An antibody Fv against a Paraburkholderia epimerase/aldolase

The surface this antibody covers is a patchwork of helices and loops on a ribulose-5-phosphate 4-epimerase/fuculose-1-phosphate aldolase from Paraburkholderia. One loop presents an aspartate, a histidine and a proline, another offers exposed backbone around a glycine, and the surroundings supply a tyrosine and a mixture of acidic and basic side chains.

Target sequence: MHLHNTAGVAVSAQPEGLLPASQHALRFYGQLAYHDYEGLAFTPAEGERLVAHLADHPAMLLRNHGTLTLGRTVAEAYVLMATLLKACEIQIQAQTCGAPLVVPTNAVAARTAEQLYDGGAIEGALEWPALLRKLDRLDRGYRT

Starting Fv: VH: EVQLVESGGGLVQPGGSLRLSCAASGFTIGDYYIHWVRQAPGKGLEWVAAIDVGSGNTYYADSVKGRFTISADTSKNTAYLQMNSLRAEDTAVYYCSRARYRFRLDVWGQGTLVTVSS VL: DIQMTQSPSSLSASVGDRVTITCRASQDIYINLAWYQQKPGKAPKLLIYSVEYLRSGVPSRFSGSRSGTDFTLTISSLQPEDFATYYCQQLKGYPVTFGQGTKVEIK

Co-folded model of the target and the binder:
Amino acid sequence: MHLHNTAGVAVSAQPEGLLPASQHALRFYGQLAYHDYEGLAFTPAEGERLVAHLADHPAMLLRNHGTLTLGRTVAEAYVLMATLLKACEIQIQAQTCGAPLVVPTNAVAARTAEQLYDGGAIEGALEWPALLRKLDRLDRGYRT
Amino acid sequence: EVQLVESGGGLVQPGGSLRLSCAASGFTIGDYYIHWVRQAPGKGLEWVAAIDVGSGNTYYADSVKGRFTISADTSKNTAYLQMNSLRAEDTAVYYCSRARYRFRLDVWGQGTLVTVSS
Amino acid sequence: DIQMTQSPSSLSASVGDRVTITCRASQDIYINLAWYQQKPGKAPKLLIYSVEYLRSGVPSRFSGSRSGTDFTLTISSLQPEDFATYYCQQLKGYPVTFGQGTKVEIK
């Protein structure tokens, strides 16, 4: 799944990329890859490098371009994208005053990321069945 | 507590067969890759096979392809390694391990010893 | 296939020493590298993934770095419990491959 969201493009252009500044961002601690800007359209060789960069990562910031997520299912890819975009939005809003961000220690970040995977869903992980019921009320074509 | 427990190792003659089990607790294997990694006595780690439990896709090292079959039973939360046409070089401790995305092996069992000798 | 070449094969060091272990990939693997610790008679334990990220509970004296296809595990001040064999693993593709291992012994 690939989007050109404004906040995602903005964070992709920052040297440090996504910072561990929110619980949404901690979902991607140690799980976010980066790919350098190589022009307006992907070449076949660039496509191969992109797949290699995502080898063990569910998400990527495409420098100066946008965001990409890859899940084990379409549902997972969608939830990852929503979480990543929210993380980017929070970071950009927190940075608008120019003050330094407060971030957790690496130990806390690692523990929090593991908690988001081990033993159940936490605030960064949408419940896919609830999302599908919501979409059913809005548009039933998505199931086909 | 997240755990993997291997069983089914033992002594077997060359050409024989053995089935290893990897019982998982504390998580649902359907959301993970399960890997088998072996270690011959005094040697390093050698990857054997993997299964994407959700899709059923399987992957094998060349040294075991056609002889070993990895499988999973989500109703028992257990993965298996069926080992056929065993050779002396298959003698090793066999570990099962899990990966969320593909390759990062974050939980390992204690291993089960397989000895293939005449 | 991606070959992982690890050096040294063994080393001896004193408690408190800085220890460095190197792993070289035969091709570009980007940041797709993990480090494992294995103590005698035990299963391997994941220490570090994506080059520099420590698993929860891993002491901060462990660190990882990358320069191109060369990857380094560093123990800043060796402790008695760090007696083990260390393995690198590429996370890029099948077949999954490990380095040959580095045995760390205390003098």

All structures and outcomes here are computed predictions rather than measurements, and real binding may differ. Antibody residues are marked HC or LC for the heavy or light chain, and unmarked residues belong to the target. Numbering is sequential along each chain. Each step mutates the parent sequence, meaning the best design so far, and its mutations are kept only if it ranks higher.

We begin with HC Tyr101 to Asp and HC Arg102 to Leu, which together are predicted to weaken binding greatly. In the parent sequence, this CDR-H3 tyrosine hydrogen bonds to Arg27 and lies against Asp56, Pro58 and Tyr117, while the arginine hydrogen bonds with Ala55 and Asp56. The variant cannot be placed reliably on the target. Trading a ring for a negative charge beside Asp56 is a plausible cause, though the leucine may contribute.

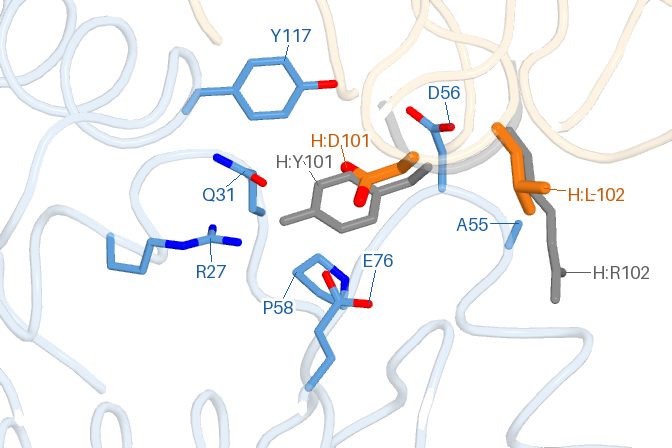
HC Tyr101 to Asp and HC Arg102 to Leu near Arg27, Ala55 and Asp56, with old side chains gray, new ones orange and target residues blue. In every panel, a dashed line is a polar contact in that particular model; the text counts only contacts that most of the models share.

HC Asp52 to Trp with LC Tyr30 to Thr ranks lower. In CDR-H2, the tryptophan rests against Arg72 but gives up the aspartate's salt bridge to it. In CDR-L1, the threonine still touches His53 but lacks the tyrosine's hydrogen bond to the Tyr34 backbone. Packing apparently does not repay the lost polar contacts.

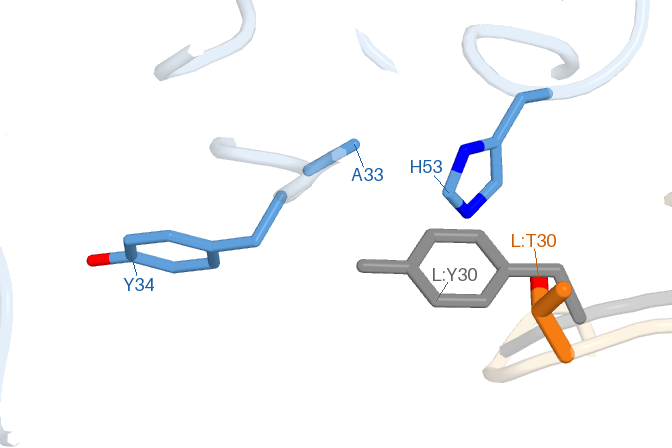
LC Tyr30 to Thr, beside Tyr34 and His53.

Changing HC Tyr101 to Met and LC Tyr30 to Ala is computed to be unfavorable. Methionine keeps the contacts with Asp56 and Pro58, but loses the hydrogen bond to Arg27 and the packing against Tyr117. The alanine stays against His53 without reaching Tyr34. Each replacement preserves only part of what a tyrosine does, and either could account for the drop.

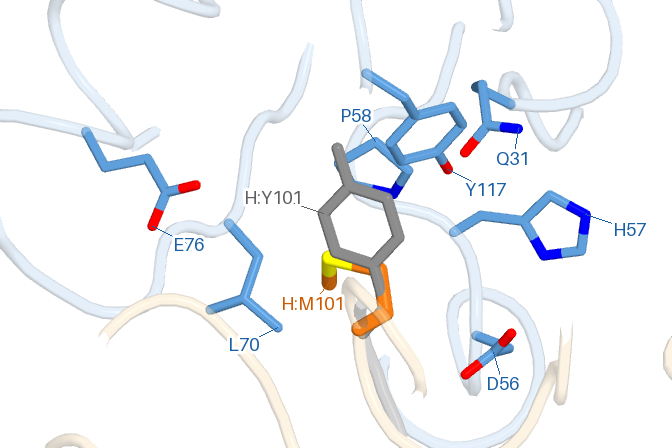
HC Tyr101 to Met, among Asp56, Pro58 and Tyr117.

In CDR-L2, LC Tyr53 to Arg with LC Ser56 to Ala ranks far lower. The tyrosine normally covers Tyr29 and Gly30, while the serine sits against Arg111 and bonds to Glu114 through its backbone. No dependable complex emerges, so I can only infer that a flexible, charged arginine substitutes poorly for a flat ring over glycine. Losing the serine hydroxyl may also matter.

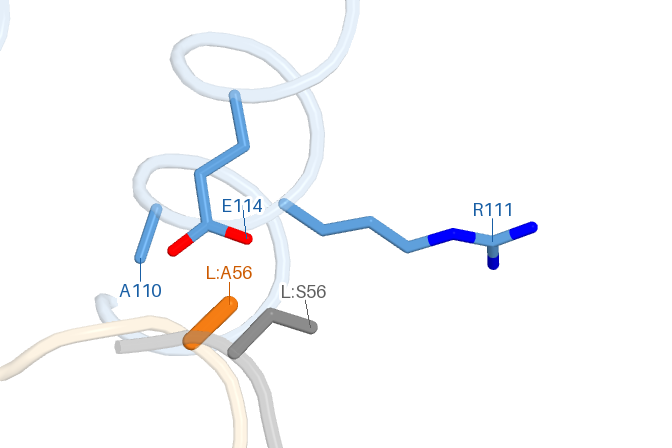
LC Ser56 to Ala, next to Ala110, Arg111 and Glu114.

The next step, HC Tyr101 to Lys and LC Arg55 to Val, is predicted to weaken binding sharply. Valine cannot reproduce the CDR-L2 arginine's salt bridge to Glu114, and lysine would bring positive charge toward Arg27 while removing the ring. Both are reasonable suspects, but the variant's position is too uncertain to read new contacts.

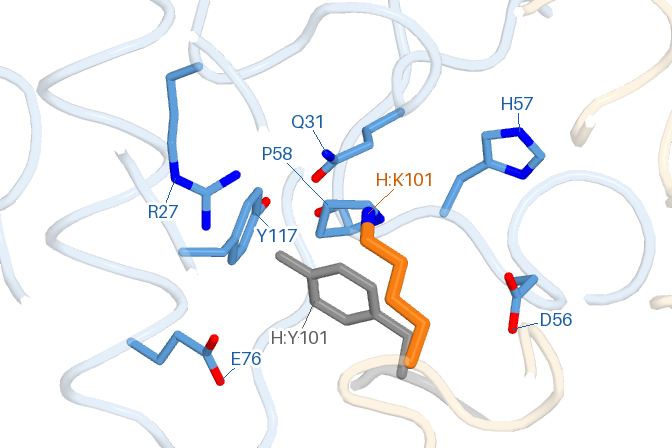
HC Tyr101 to Lys, laid onto the pose of the parent sequence, near Arg27, Asp56 and Tyr117.

HC Tyr33 to Asp together with HC Arg104 to Ile is computed to be strongly unfavorable. The CDR-H1 tyrosine only grazes Arg72, whereas the CDR-H3 arginine forms a salt bridge with Asp56 and a hydrogen bond to the Gly30 backbone. An isoleucine side chain can do neither, which makes it the likelier cause, although there is no trustworthy model of this complex.

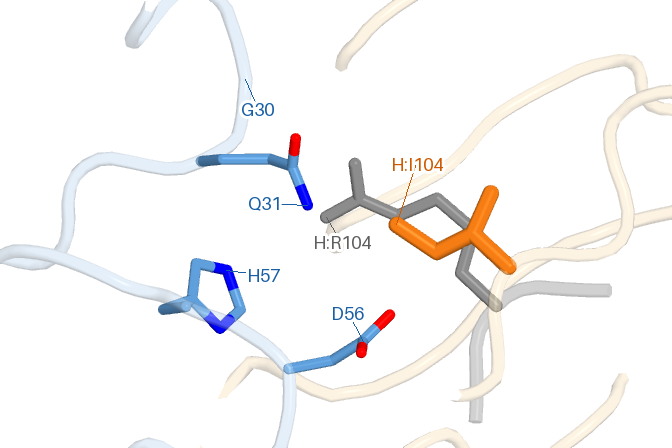
HC Arg104 to Ile, with Gly30, Gln31 and Asp56.

With HC Phe103 to Arg and LC Tyr53 to Thr, the design ranks much lower. In the parent sequence, the CDR-H3 phenylalanine lies on Ala55 and Asp56, and its backbone bonds to Asp56. The variant finds no convincing orientation. It removes a ring from each of two target loops, so lost packing is a likely explanation.

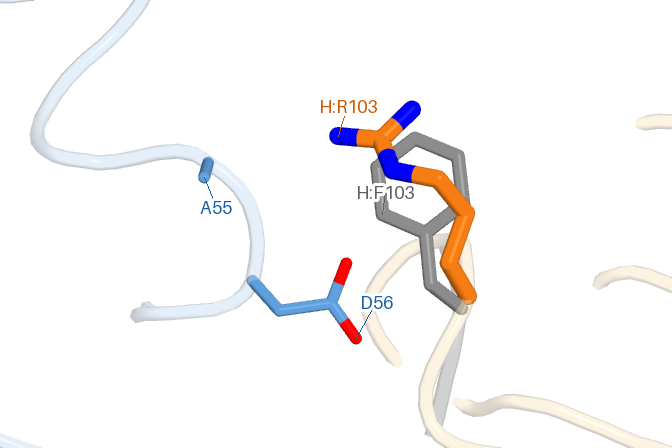
HC Phe103 to Arg, beside Ala55 and Asp56.

HC Arg102 to Pro and LC Ile31 to Asp are together predicted to strengthen binding, and both enter the parent sequence. Proline exchanges the arginine's hydrogen bonds for packing against Asp56, while HC Arg104 gains a bond to the Asp56 backbone and loses the one to Gly30. The CDR-L1 aspartate only brushes His53 and His57, where isoleucine packed against His57. These contacts alone do not explain the gain. Proline may steady CDR-H3, or the acid may suit the neighboring histidines.

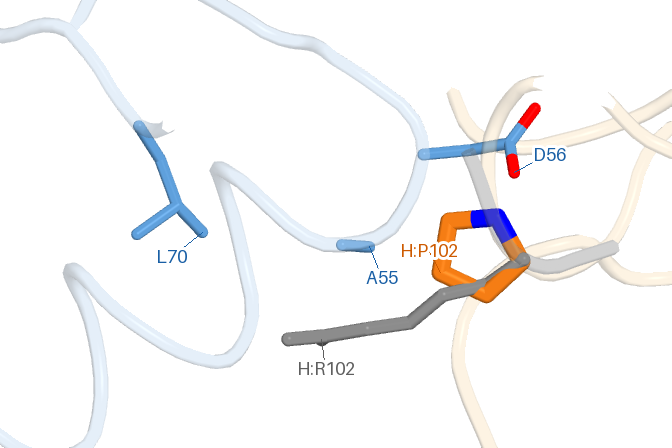
HC Arg102 to Pro, near Ala55, Asp56 and Leu70.

On this background, HC Asp52 to Asn with HC Arg100 to Tyr is computed to be highly unfavorable. Asparagine makes only glancing contact with Arg72 in place of a salt bridge. The new CDR-H3 tyrosine packs against Tyr117 but reduces the salt bridge with Glu76 to a hydrogen bond, and HC Tyr101 loses its bond to Arg27. Neutral polar groups seem to be poor substitutes for complementary charges here.

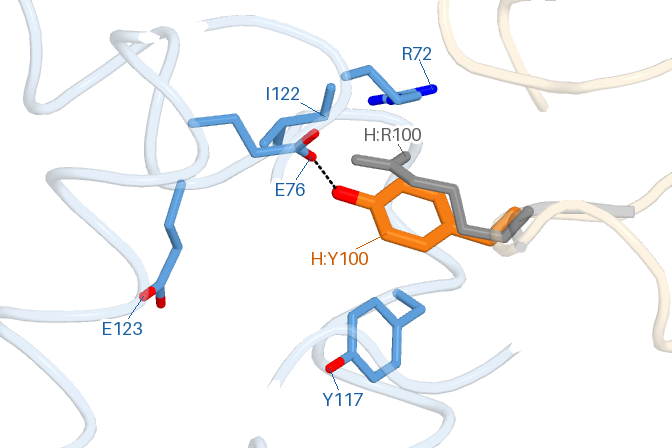
HC Arg100 to Tyr, among Arg72, Glu76 and Tyr117.

LC Leu54 to Phe and LC Leu91 to Thr leave the ranking about the same and are not kept. The CDR-L2 leucine scarcely reaches Ala110, and its replacement gains a backbone hydrogen bond to Tyr29. In CDR-L3, threonine touches Asp56 as leucine did. The framework residue LC Tyr49 also gains contact with Tyr29, yet these additions bring no clear benefit.

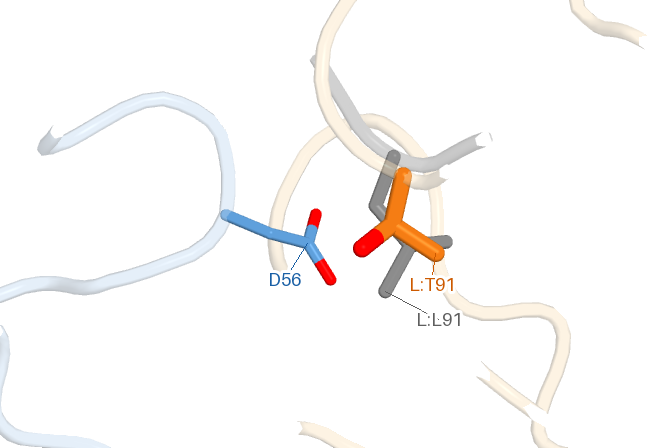
LC Leu91 to Thr, next to Asp56.

Mutating LC Tyr30 to Phe and LC Ser50 to Gly has little effect on predicted binding, so the parent sequence stands. Phenylalanine preserves the packing on Ala52 and His53, suggesting that the hydroxyl is dispensable in this background. Glycine gives up a CDR-L2 hydrogen bond to the Gly30 backbone, perhaps offset by gains elsewhere, including a bond from LC Asp31 to His57.

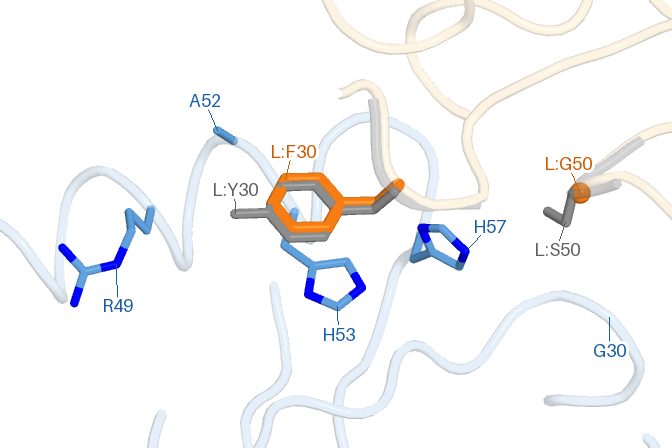
LC Tyr30 to Phe and LC Ser50 to Gly, with Gly30, Ala52 and His53.

LC Asn32 to Lys paired with LC Lys92 to Leu ranks lower. The CDR-L1 lysine retains the asparagine's hydrogen bonds to His57 and the His53 backbone and adds packing, while the CDR-L3 leucine keeps the contact with Ala52. Nothing local clearly explains the loss. HC Arg104, however, loses its backbone-mediated hydrogen bonds with Asp56, so the cost may be indirect.

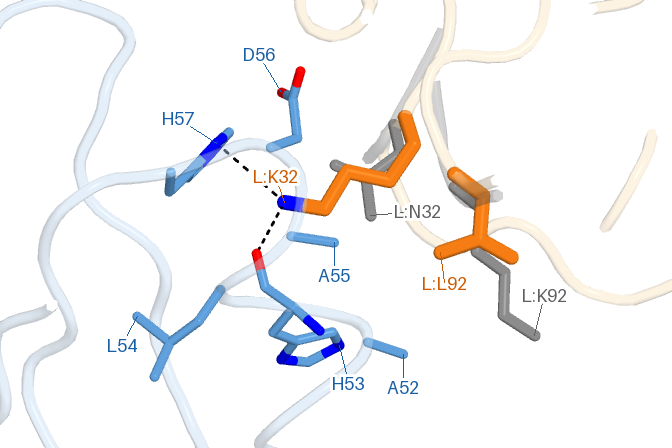
LC Asn32 to Lys and LC Lys92 to Leu, along the stretch from Ala52 to His57.

Combining HC Arg100 to Tyr with LC Ser56 to Ile is predicted to weaken binding severely. The mutations remove the charge that pairs with Glu76 and a small side chain that now fits against Ala110 and Arg111 and hydrogen bonds to Glu114. The resulting complex is too uncertain to interpret. Both variants carrying HC Tyr100 fare very poorly, which implicates that mutation without isolating it.

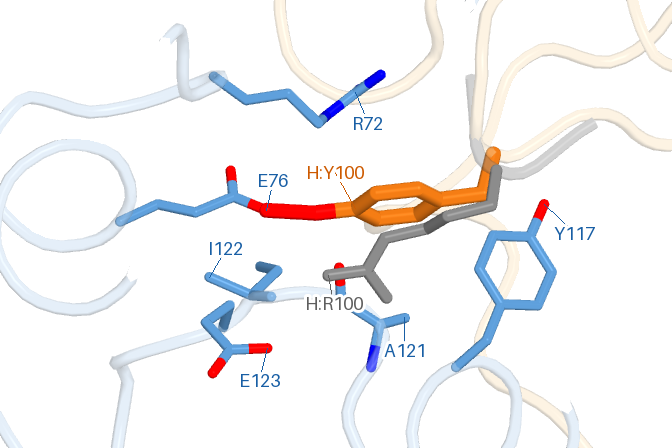
HC Arg100 to Tyr, near Glu76, Tyr117 and Ile122.

HC Asp31 to Gln with LC Tyr53 to Gln is computed to be roughly neutral and is not carried forward. Where the CDR-H1 aspartate only skimmed Arg72, glutamine bonds to it through its backbone and reaches Ala121 and Ile122. The LC glutamine still covers Tyr29 and Gly30, though LC Tyr49 and LC Ser50 lose their contacts with Gly30. Gains and losses may cancel, and a ring at LC position 53 appears not to be essential.

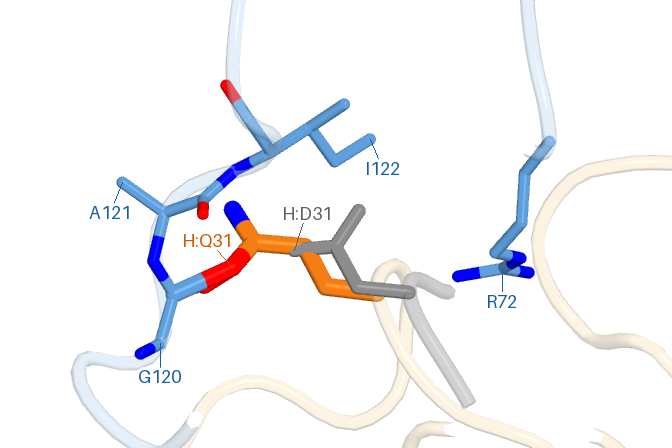
HC Asp31 to Gln, with Arg72, Ala121 and Ile122.

HC Asp106 to Ser and LC Asn32 to Leu together rank higher, and both are kept. The CDR-H3 aspartate sat close to the like-charged Asp118, and serine replaces that presumed repulsion with a hydrogen bond. Nearby, HC Arg98 and HC Arg100 gain bonds to the backbones of Asp118 and Tyr117, respectively, although HC Arg100 also approaches Arg27. Leucine trades the asparagine's hydrogen bonds for packing against His53, Asp56 and His57. Either mutation, or both, could supply the gain.

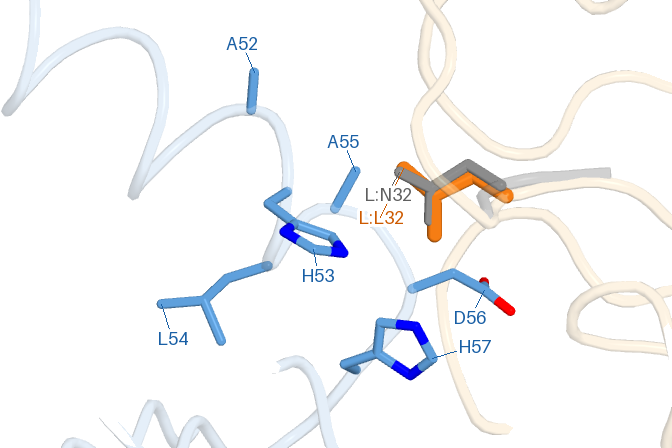
LC Asn32 to Leu, beside His53, Asp56 and His57.

This is the best design overall, carrying HC Arg102 to Pro, HC Asp106 to Ser, LC Ile31 to Asp and LC Asn32 to Leu. It ranks far higher than the start, and its interface is predicted with moderate confidence.

Final Fv: VH: EVQLVESGGGLVQPGGSLRLSCAASGFTIGDYYIHWVRQAPGKGLEWVAAIDVGSGNTYYADSVKGRFTISADTSKNTAYLQMNSLRAEDTAVYYCSRARYPFRLSVWGQGTLVTVSS VL: DIQMTQSPSSLSASVGDRVTITCRASQDIYDLLAWYQQKPGKAPKLLIYSVEYLRSGVPSRFSGSRSGTDFTLTISSLQPEDFATYYCQQLKGYPVTFGQGTKVEIK

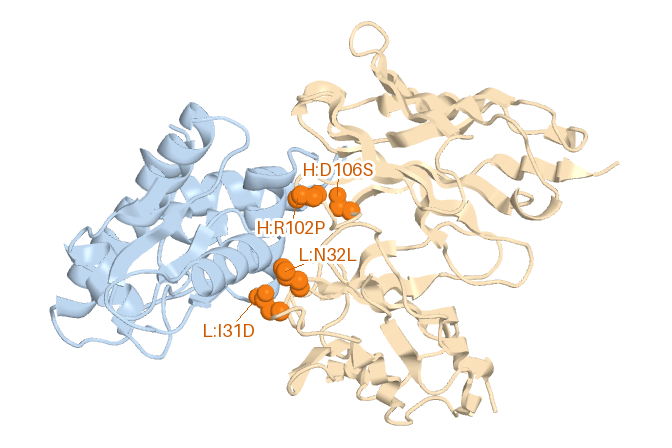
The whole final complex, with the target pale blue, the antibody pale orange and the side chains that differ from the start as orange spheres.

Because the mutations came in pairs, preferences at single positions remain inferences. The predictions favor a CDR-H3 that surrounds Asp56, with aromatic rings at HC Tyr101 and HC Phe103, proline between them and a positive charge at HC Arg104. They also favor matched charges around that center: HC Asp52 with Arg72, HC Arg100 with Glu76, HC Arg98 with Asp118 and LC Arg55 with Glu114. At HC position 106, a small neutral hydrogen bond donor appears to suit Asp118 better than another acid.

On the LC, the favored arrangement is a ring at position 30 against Ala52 and His53, aspartate at 31 hydrogen bonding to His53 and His57, and leucine at 32 packed against those histidines. Tyrosine or glutamine at LC position 53 can cover Tyr29 and Gly30, and serine suits LC position 56 beside Glu114. The predictions argue against neutralizing the salt bridges, stripping the rings from CDR-H3, or assuming that extra contacts at the rim will improve a design.